Editing a minibinder against a plant DYW domain

The starting design is an 87-residue helical minibinder that lies against its target, a DYW domain-containing protein from vascular plants, mainly through its second helix. All structures and binding outcomes here are computed predictions, with nothing measured in the laboratory.

Target: MAEKAAESLIELQPENGGHYVLLSNIYAKAGKWKEVAKVRDMMTGRKLKKIPGWTCIEVDNKNHKFSVGDYTHYMSKEIYEELKCLREKFEVAGYIPDTNFVLHDIEEELKLELIYTHSEKLAIAFGLIGTPEGMPIRITKNLRVCGDCHTFIRFVSLAENRVNVVRDANRFHHFKDGACSCTDYW

Starting design: MRELINEFTALLQETQDLMNEFGLQPFSPPFMHIKVSYYRAARRGLVNRESLKEFLRELIDYIEKNFGEYKEFREVAEKLREVLERV

Predicted structure:
């Protein structure tokens, strides 16, 4: 199911490097290493207009890098368990994932799965489980943070009582108590 | 009980700080798993007397097995045993 969604995204936006990384990570999770190699060959043979996104977080003086749908981290199981818990908690608090950042030609359930595997969310979840209560979470993204992830990180700042500092391609965002320093203009 | 929890949290962080200071990268899954299990339980208010004993024993065992040759780590293990005796 996730494979079909990622393939559809590539058909609609073949110049978007993020879709190829997503498909590669889906195949890697399934152990389909021949397919991983094929996806990497496709990326190498194409001029991508939109480079793949990644998010980095420093925990215990070590950098941890995530891409969309990334299952390669040694704490991946715990990270995704935390995201599930956060999703349930935030939906009760009024967070509605904005699936308009995912193309409309796939099922809504698959859109939700894809948007919850964005690199920003993975990095934040790792910060929550890997650091003490009250410690600021600091992440760096190579691209502009997406609108849904921006909203998600605001909810984390309120619900988990964390200061979140996000440097993206354009600026720093400081999230505290459910608000961002950018006043939602980034 | 809260004071004992705070003492464990401080000693857990001291262990990480020592690893950083000595250039001992804690890429070991057992140490990160101890930290993640503890921080998740603490965030949820689920650390009780029995689970605190388990966290203490796990951290003591980890330190002695992996860093028993370092005086500074042995001192942290001694402090952890003193906390364990009071739980």
């Amino acid at each position: 199911m996730a494979e079909k969604a990622a393939e559809s995204l590539i058909e609609l936006q073949p110049e978007n490097g993020g879709h190829y990384v997503l498909l590669s990570n889906i195949y890697a999770k399934a152990g389909k290493w021949k397919e991983v190699a094929k996806v990497r060959d496709m990326m190498t043979g194409r001029k991508l207009k939109k480079i793949p996104g990644w998010t980095c977080i420093e925990v215990d003086n070590k950098n941890h890098k995530f891409s969309v749908g990334d299952y390669t981290h040694y704490m991946s199981k715990e990270i995704y368990e935390e995201l599930k818990c956060l999703r349930e908690k935030f939906e009760v608090a009024g967070y509605i994932p904005d699936t308009n950042f995912v193309l409309h030609d796939i099922e809504e359930e698959l859109k939700l799965e894809l948007i919850y595997t964005h690199s920003e969310k993975l990095a934040i979840a790792f910060g929550l489980i890997g650091t003490p209560e009250g410690m600021p979470i600091r992440i760096t993204k190579n691209l502009r943070v997406c609108g849904d992830c921006h909203t998600f990180i605001r909810f984390v700042s309120l619900a988990e009582n964390r200061v979140n500092v996000v440097r993206d391609a354009n600026r720093f965002h400081h999230f505290k108590d459910g608000a961002c320093s950018c006043t939602d203009y980034w | 009980m809260r004071e004992l929890i705070n003492e464990f949290t401080a000693l857990l962080q001291e262990t990480q700080d020592l690893m950083n200071e000595f250039g001992l990268q804690p890429f070991s899954p057992p140490f990160m798993h101890i930290k993640v299990s503890y921080y998740r339980a603490a965030r949820r208010g689920l650390v009780n007397r029995e689970s605190l004993k388990e966290f203490l024993r796990e951290l003591i065992d980890y330190i002695e097995k992996n860093f028993g040759e370092y005086k500074e780590f042995r001192e942290v293990a001694e402090k952890l045993r003193e906390v364990l005796e009071r739980v």

On that helix, binder Met32, His33 and Val36 cover a largely hydrophobic patch formed by target Tyr74, Met75, Phe126 and Ile129, while Tyr39 rests along target residues 129 to 132. Binder Arg40, Arg43 and Arg44 face a cluster of glutamates, and Lys35 and Gln16, the latter from helix 1, meet target Asp60. Each trial is compared with the reference, the best design so far, which is initially this one.

Trial 1. Arg40→His and Arg43→Tyr are made together. Arg40 forms a salt bridge with target Glu81 and touches Ile129, while Arg43 bridges to Glu82 and Glu160 and lies against Glu133. The pair is predicted to diminish binding sharply, leaving no reliable pose. Removing positive charge opposite the glutamates is a likely cause, though the edits cannot be judged separately.

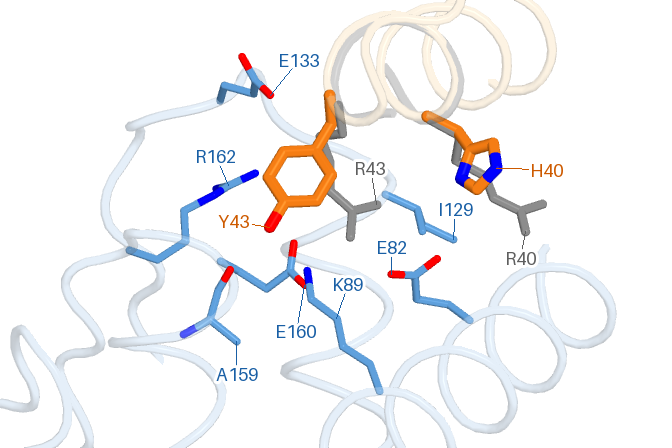
Arg40→His and Arg43→Tyr overlaid on the reference pose near target Glu82, Ile129, Glu133 and Glu160, with old side chains gray, new ones orange and target residues blue. Only one of the repeated predictions is pictured each time, with dashes for its possible hydrogen bonds; the text goes by what most predictions agree on, which may be fewer bonds.

Trial 2. Ser28→Asp adds a negative charge in helix 2, where the serine has no consistent contact with the target. The edit is predicted to diminish binding greatly. The binder no longer docks convincingly, and the contacts do not say why.

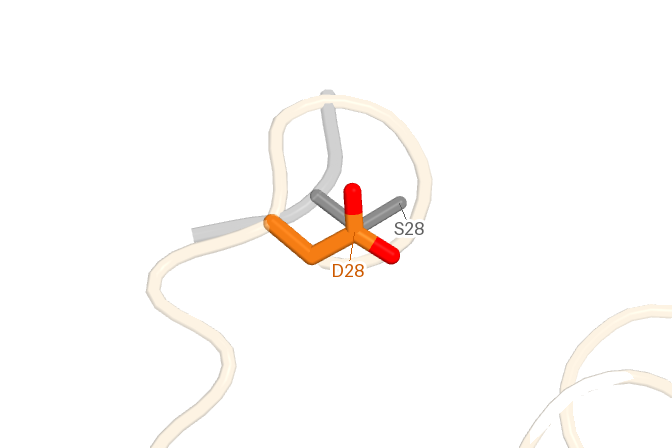
Ser28→Asp, with no target residue near enough to draw.

Trial 3. Gln16→Pro replaces a residue resting on target Asp60, and Arg43→Tyr replaces the partner of Glu82 and Glu160. Together they are predicted to diminish binding severely, with no dependable placement. Proline could disrupt helix 1 and tyrosine cannot form salt bridges, so either may be responsible.

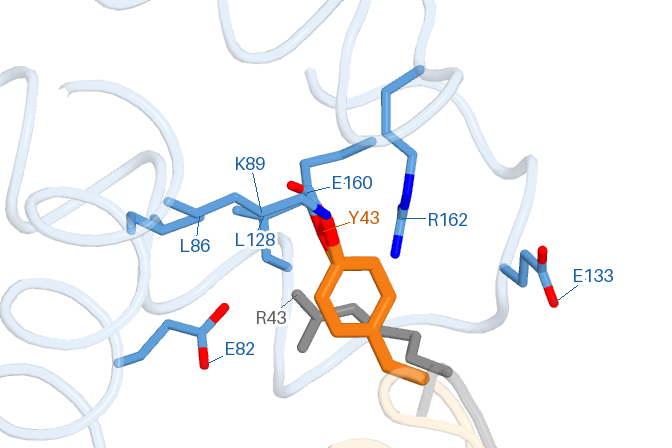
Arg43→Tyr among target Glu82, Leu86, Glu133 and Glu160.

Trial 4. Lys35→Phe and Arg44→Lys alter the residues that form salt bridges with target Asp60 and Glu82, respectively. This combination, too, is predicted to diminish binding greatly, and the pose becomes uncertain. Phenylalanine offers Asp60 no countercharge, while lysine keeps arginine's charge with less reach; neither effect is isolated.

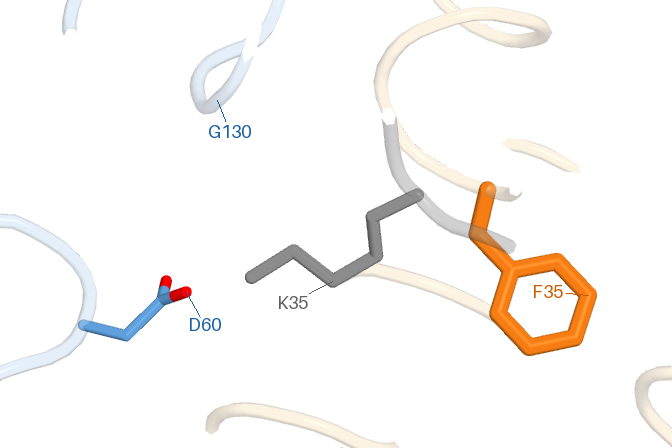
Lys35→Phe overlaid on the reference pose beside target Asp60 and Gly130.

Trial 5. Gln13→Leu changes a helix 1 residue that grazes target Pro132, and His33→Tyr changes one lying on Met75. The pair is predicted to boost binding and becomes the reference. Leu13 now packs against Pro132, while Tyr33 covers Tyr74 and Met75 and hydrogen-bonds to the Tyr74 backbone, although binder Val36 loses touch with Glu78. Both new side chains plausibly bury more nonpolar surface, and the gain cannot be assigned to either alone.

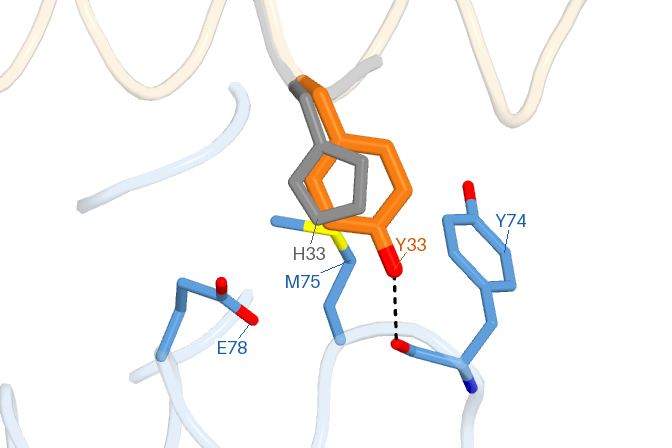
His33→Tyr beside target Tyr74, Met75 and Glu78.

Trial 6. Ala42→Val enlarges a helix 2 residue that just brushes target Glu133. The change is predicted to diminish binding. Valine makes no better contact, and binder Tyr33 stops packing against Tyr74. A β-branched side chain suits a helix less well than alanine, which may shift the fit.

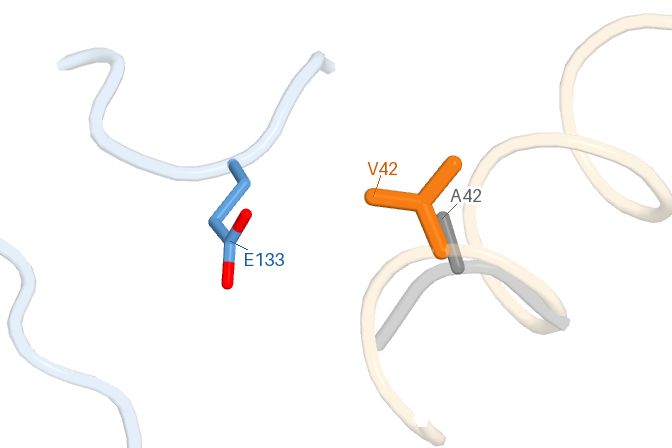
Ala42→Val next to target Glu133.

Trial 7. Arg40→Gln puts a neutral polar side chain where arginine pairs with target Glu81 and touches Ile129. On its own, it is predicted to diminish binding drastically. No credible pose remains, which suggests that this position needs arginine's charge or reach and fits the earlier result with histidine.

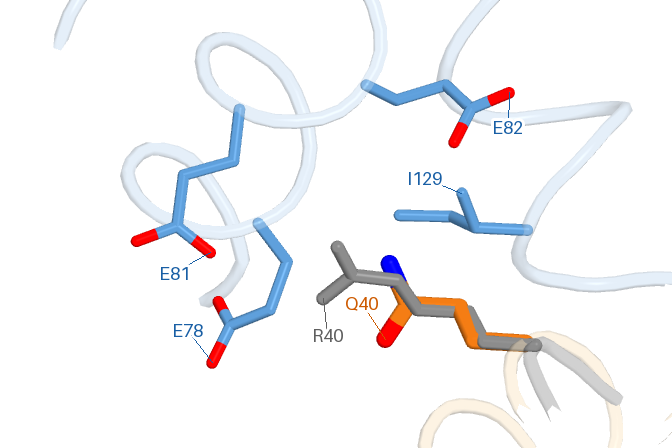
Arg40→Gln facing target Glu78, Glu81, Glu82 and Ile129.

Trial 8. Pro29→Glu replaces a helix 2 proline that sits against target Tyr74. The substitution is predicted to boost binding, and the reference now includes it. Glu29 lies against the same tyrosine, so the contacts leave the gain unexplained. Restoring a backbone NH and freeing the local geometry might help the helix settle.

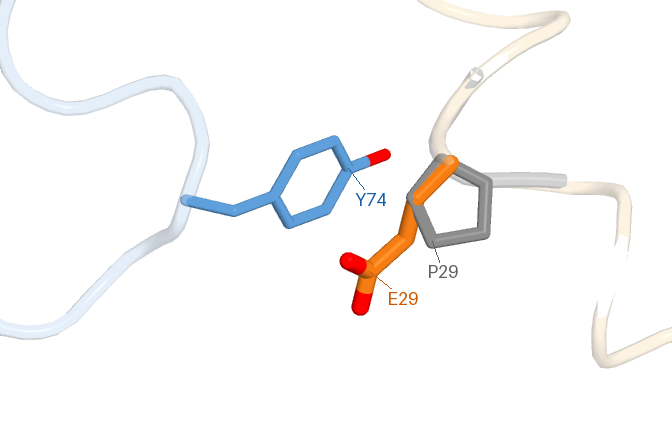
Pro29→Glu beside target Tyr74.

Trial 9. Tyr39→Lys exchanges the ring lying across target Gly130, Thr131 and Pro132 for a flexible, charged chain. This is predicted to diminish binding steeply, and the docking is no longer trustworthy. The loop presents backbone and a proline ring, a surface that probably favors a broad aromatic side chain.

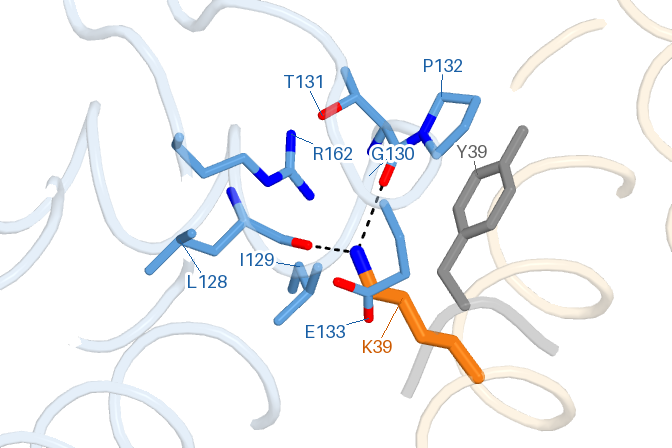
Tyr39→Lys along target Ile129, Gly130, Thr131 and Pro132.

Trial 10. Ser28→Asp is tried again, in a reference where the serine lightly touches target Lys62 and Tyr74. This time it is predicted to boost binding, and it is carried forward. Asp28 packs against Lys62 and forms a salt bridge with it, and binder Asn20 gains a hydrogen bond to the same lysine. The contrast with trial 2 suggests that the intervening edits, at positions 13, 29 and 33, bring residue 28 within reach of a partner.

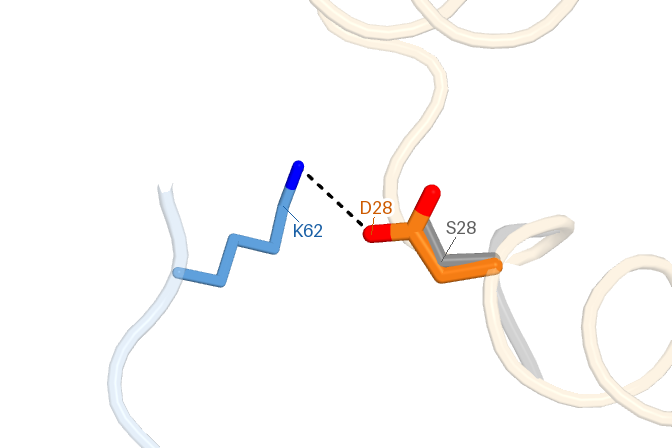
Ser28→Asp beside target Lys62.

Trial 11. Gln25→Asp places another carboxylate in helix 2, at a residue that only skims target Lys62. The edit is predicted to diminish binding heavily, and the binder has no well-defined placement. The contacts give no clear cause, though extra negative charge might repel binder Asp28 and Glu29.

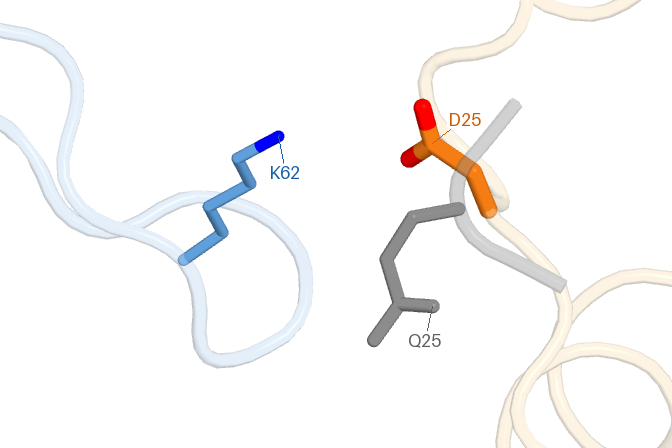
Gln25→Asp near target Lys62.

Trial 12. Asn20→Gln lengthens the side chain that hydrogen-bonds to target Lys62 and the Asp60 backbone, while Tyr39→Ser removes the ring covering Ile129 through Pro132. The two are predicted to diminish binding greatly, with no reliable pose. Loss of the ring would agree with trial 9, but the longer amide could also misplace its hydrogen bonds.

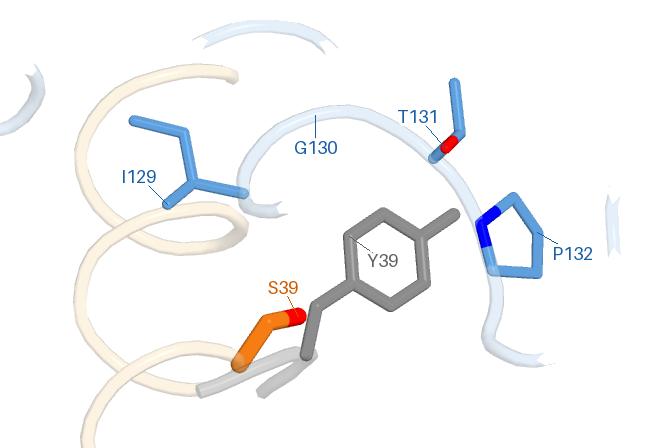
Tyr39→Ser opposite target Ile129, Gly130, Thr131 and Pro132.

Trial 13. Thr9→Val swaps a hydroxyl for a methyl on a helix 1 residue resting against target Pro132. Modest as it is, the swap is predicted to diminish binding. Val9 only grazes the proline, and binder Asn20 loses its hydrogen bond to Lys62, perhaps because helix 1 shifts slightly.

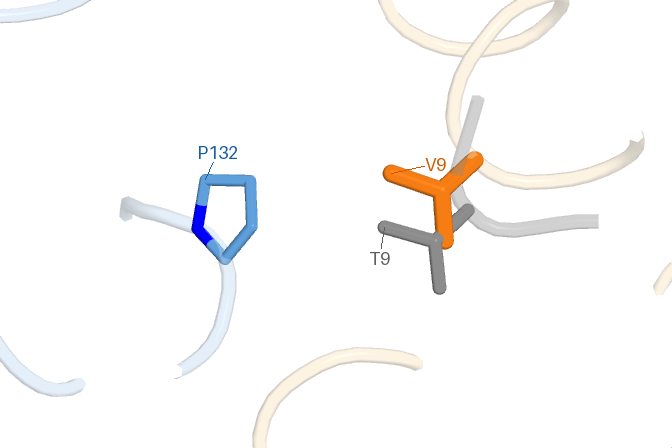
Thr9→Val beside target Pro132.

Trial 14. Pro30→Ser alters a helix 2 residue with no lasting target contact. It is predicted to diminish binding markedly. Ser30 makes no regular contact either, but binder Asn20 loses its hydrogen bond to Lys62 and Asp28 its packing there, while Val36 regains Glu78. The proline may hold this part of the binder in shape.

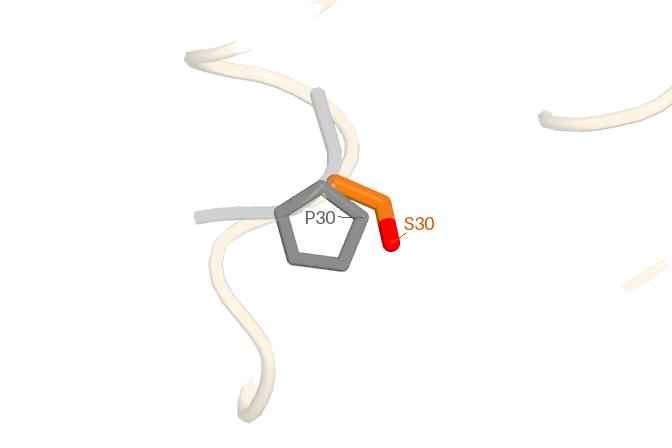
Pro30→Ser, with no target residue close enough to show.

Trial 15. Arg49→Lys is a conservative change in helix 3, at a residue that does not engage the target. Binding is predicted to stay about the same, and the reference stands. Lys49 also stays clear of the interface, and although binder Asp28 packs less closely against Lys62, this has little apparent cost.

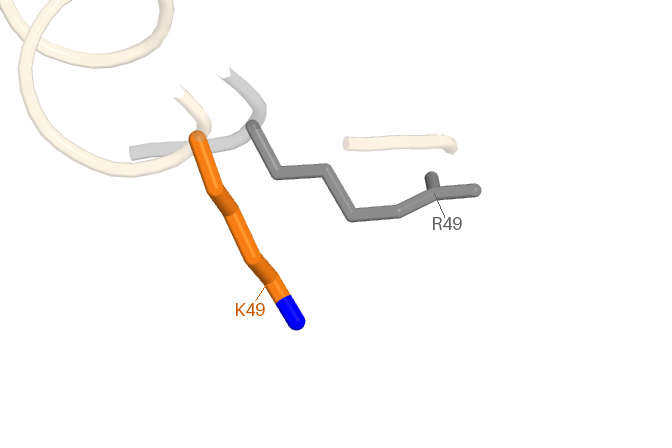
Arg49→Lys, with no target residue in drawing range.

Trial 16. Arg43→Met substitutes a long, uncharged side chain for the arginine that bridges to target Glu82 and Glu160 and rests on Glu133. This single edit is predicted to diminish binding sharply, leaving the pose unresolved. As with tyrosine here, bulk without positive charge seems unable to satisfy the acidic site.

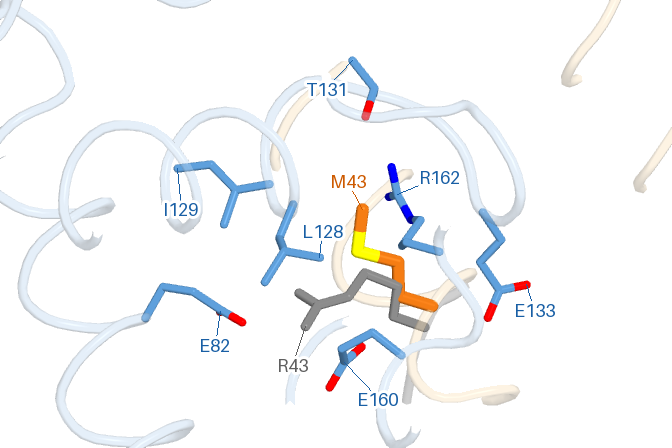
Arg43→Met overlaid on the reference pose near target Glu82, Glu133 and Glu160.

Trial 17. Lys79→Arg changes a helix 4 residue that has no regular contact with the target. It is predicted to leave binding essentially unchanged and is not adopted. Arg79 likewise finds no partner, as expected for an exchange that keeps the charge away from the interface.

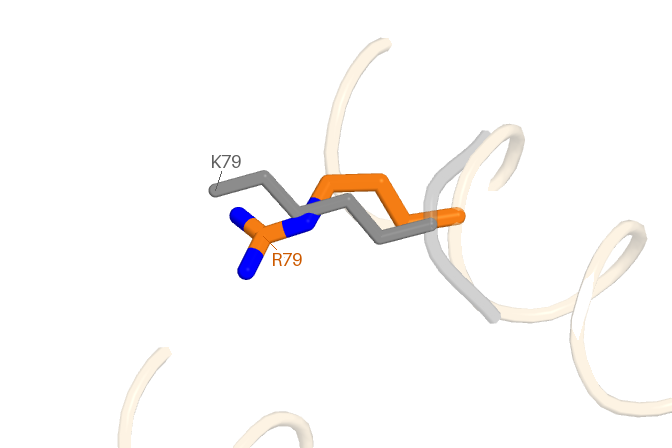
Lys79→Arg, with no target residue nearby to draw.

The best design overall comes from trial 10 and carries Gln13→Leu, Ser28→Asp, Pro29→Glu and His33→Tyr. It is predicted to bind far better than the start, with a confidently modelled interface.

Final design: MRELINEFTALLLETQDLMNEFGLQPFDEPFMYIKVSYYRAARRGLVNRESLKEFLRELIDYIEKNFGEYKEFREVAEKLREVLERV

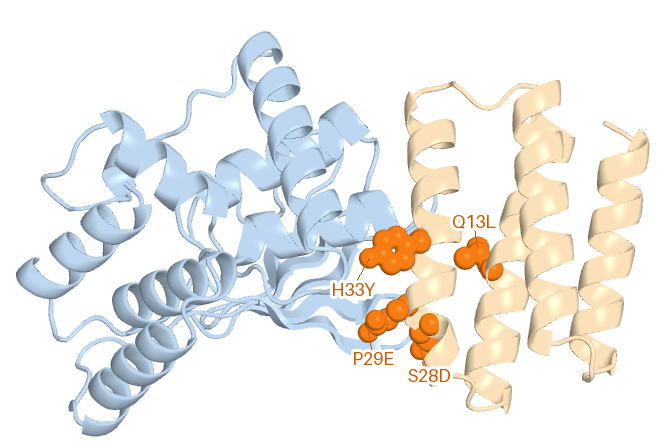
The whole final complex, with the target pale blue, the binder pale orange and the side chains that differ from the start as orange spheres.

The predictions favor a helix with a hydrophobic center and matched charges around it. Binder Met32, Tyr33 and Val36 cover the patch made by target Tyr74, Met75, Phe126 and Ile129. Position 39 appears to need an aromatic ring along the loop from Ile129 to Pro132, with Thr9 and Leu13 also resting on that proline. Arginines at 40 and 43 are favored opposite target Glu81, Glu82 and Glu160. On the other flank, binder Gln16, Asn20 and Lys35 meet Asp60, and Asp28 pairs with Lys62, though that aspartate helps only in the background containing Leu13, Glu29 and Tyr33.

The predictions argue against neutral side chains at 40 or 43, loss of the ring at 39, aspartate at 25 and valine at 9 or 42. They also favor keeping Pro30, which seems to support the interface without consistently touching the target.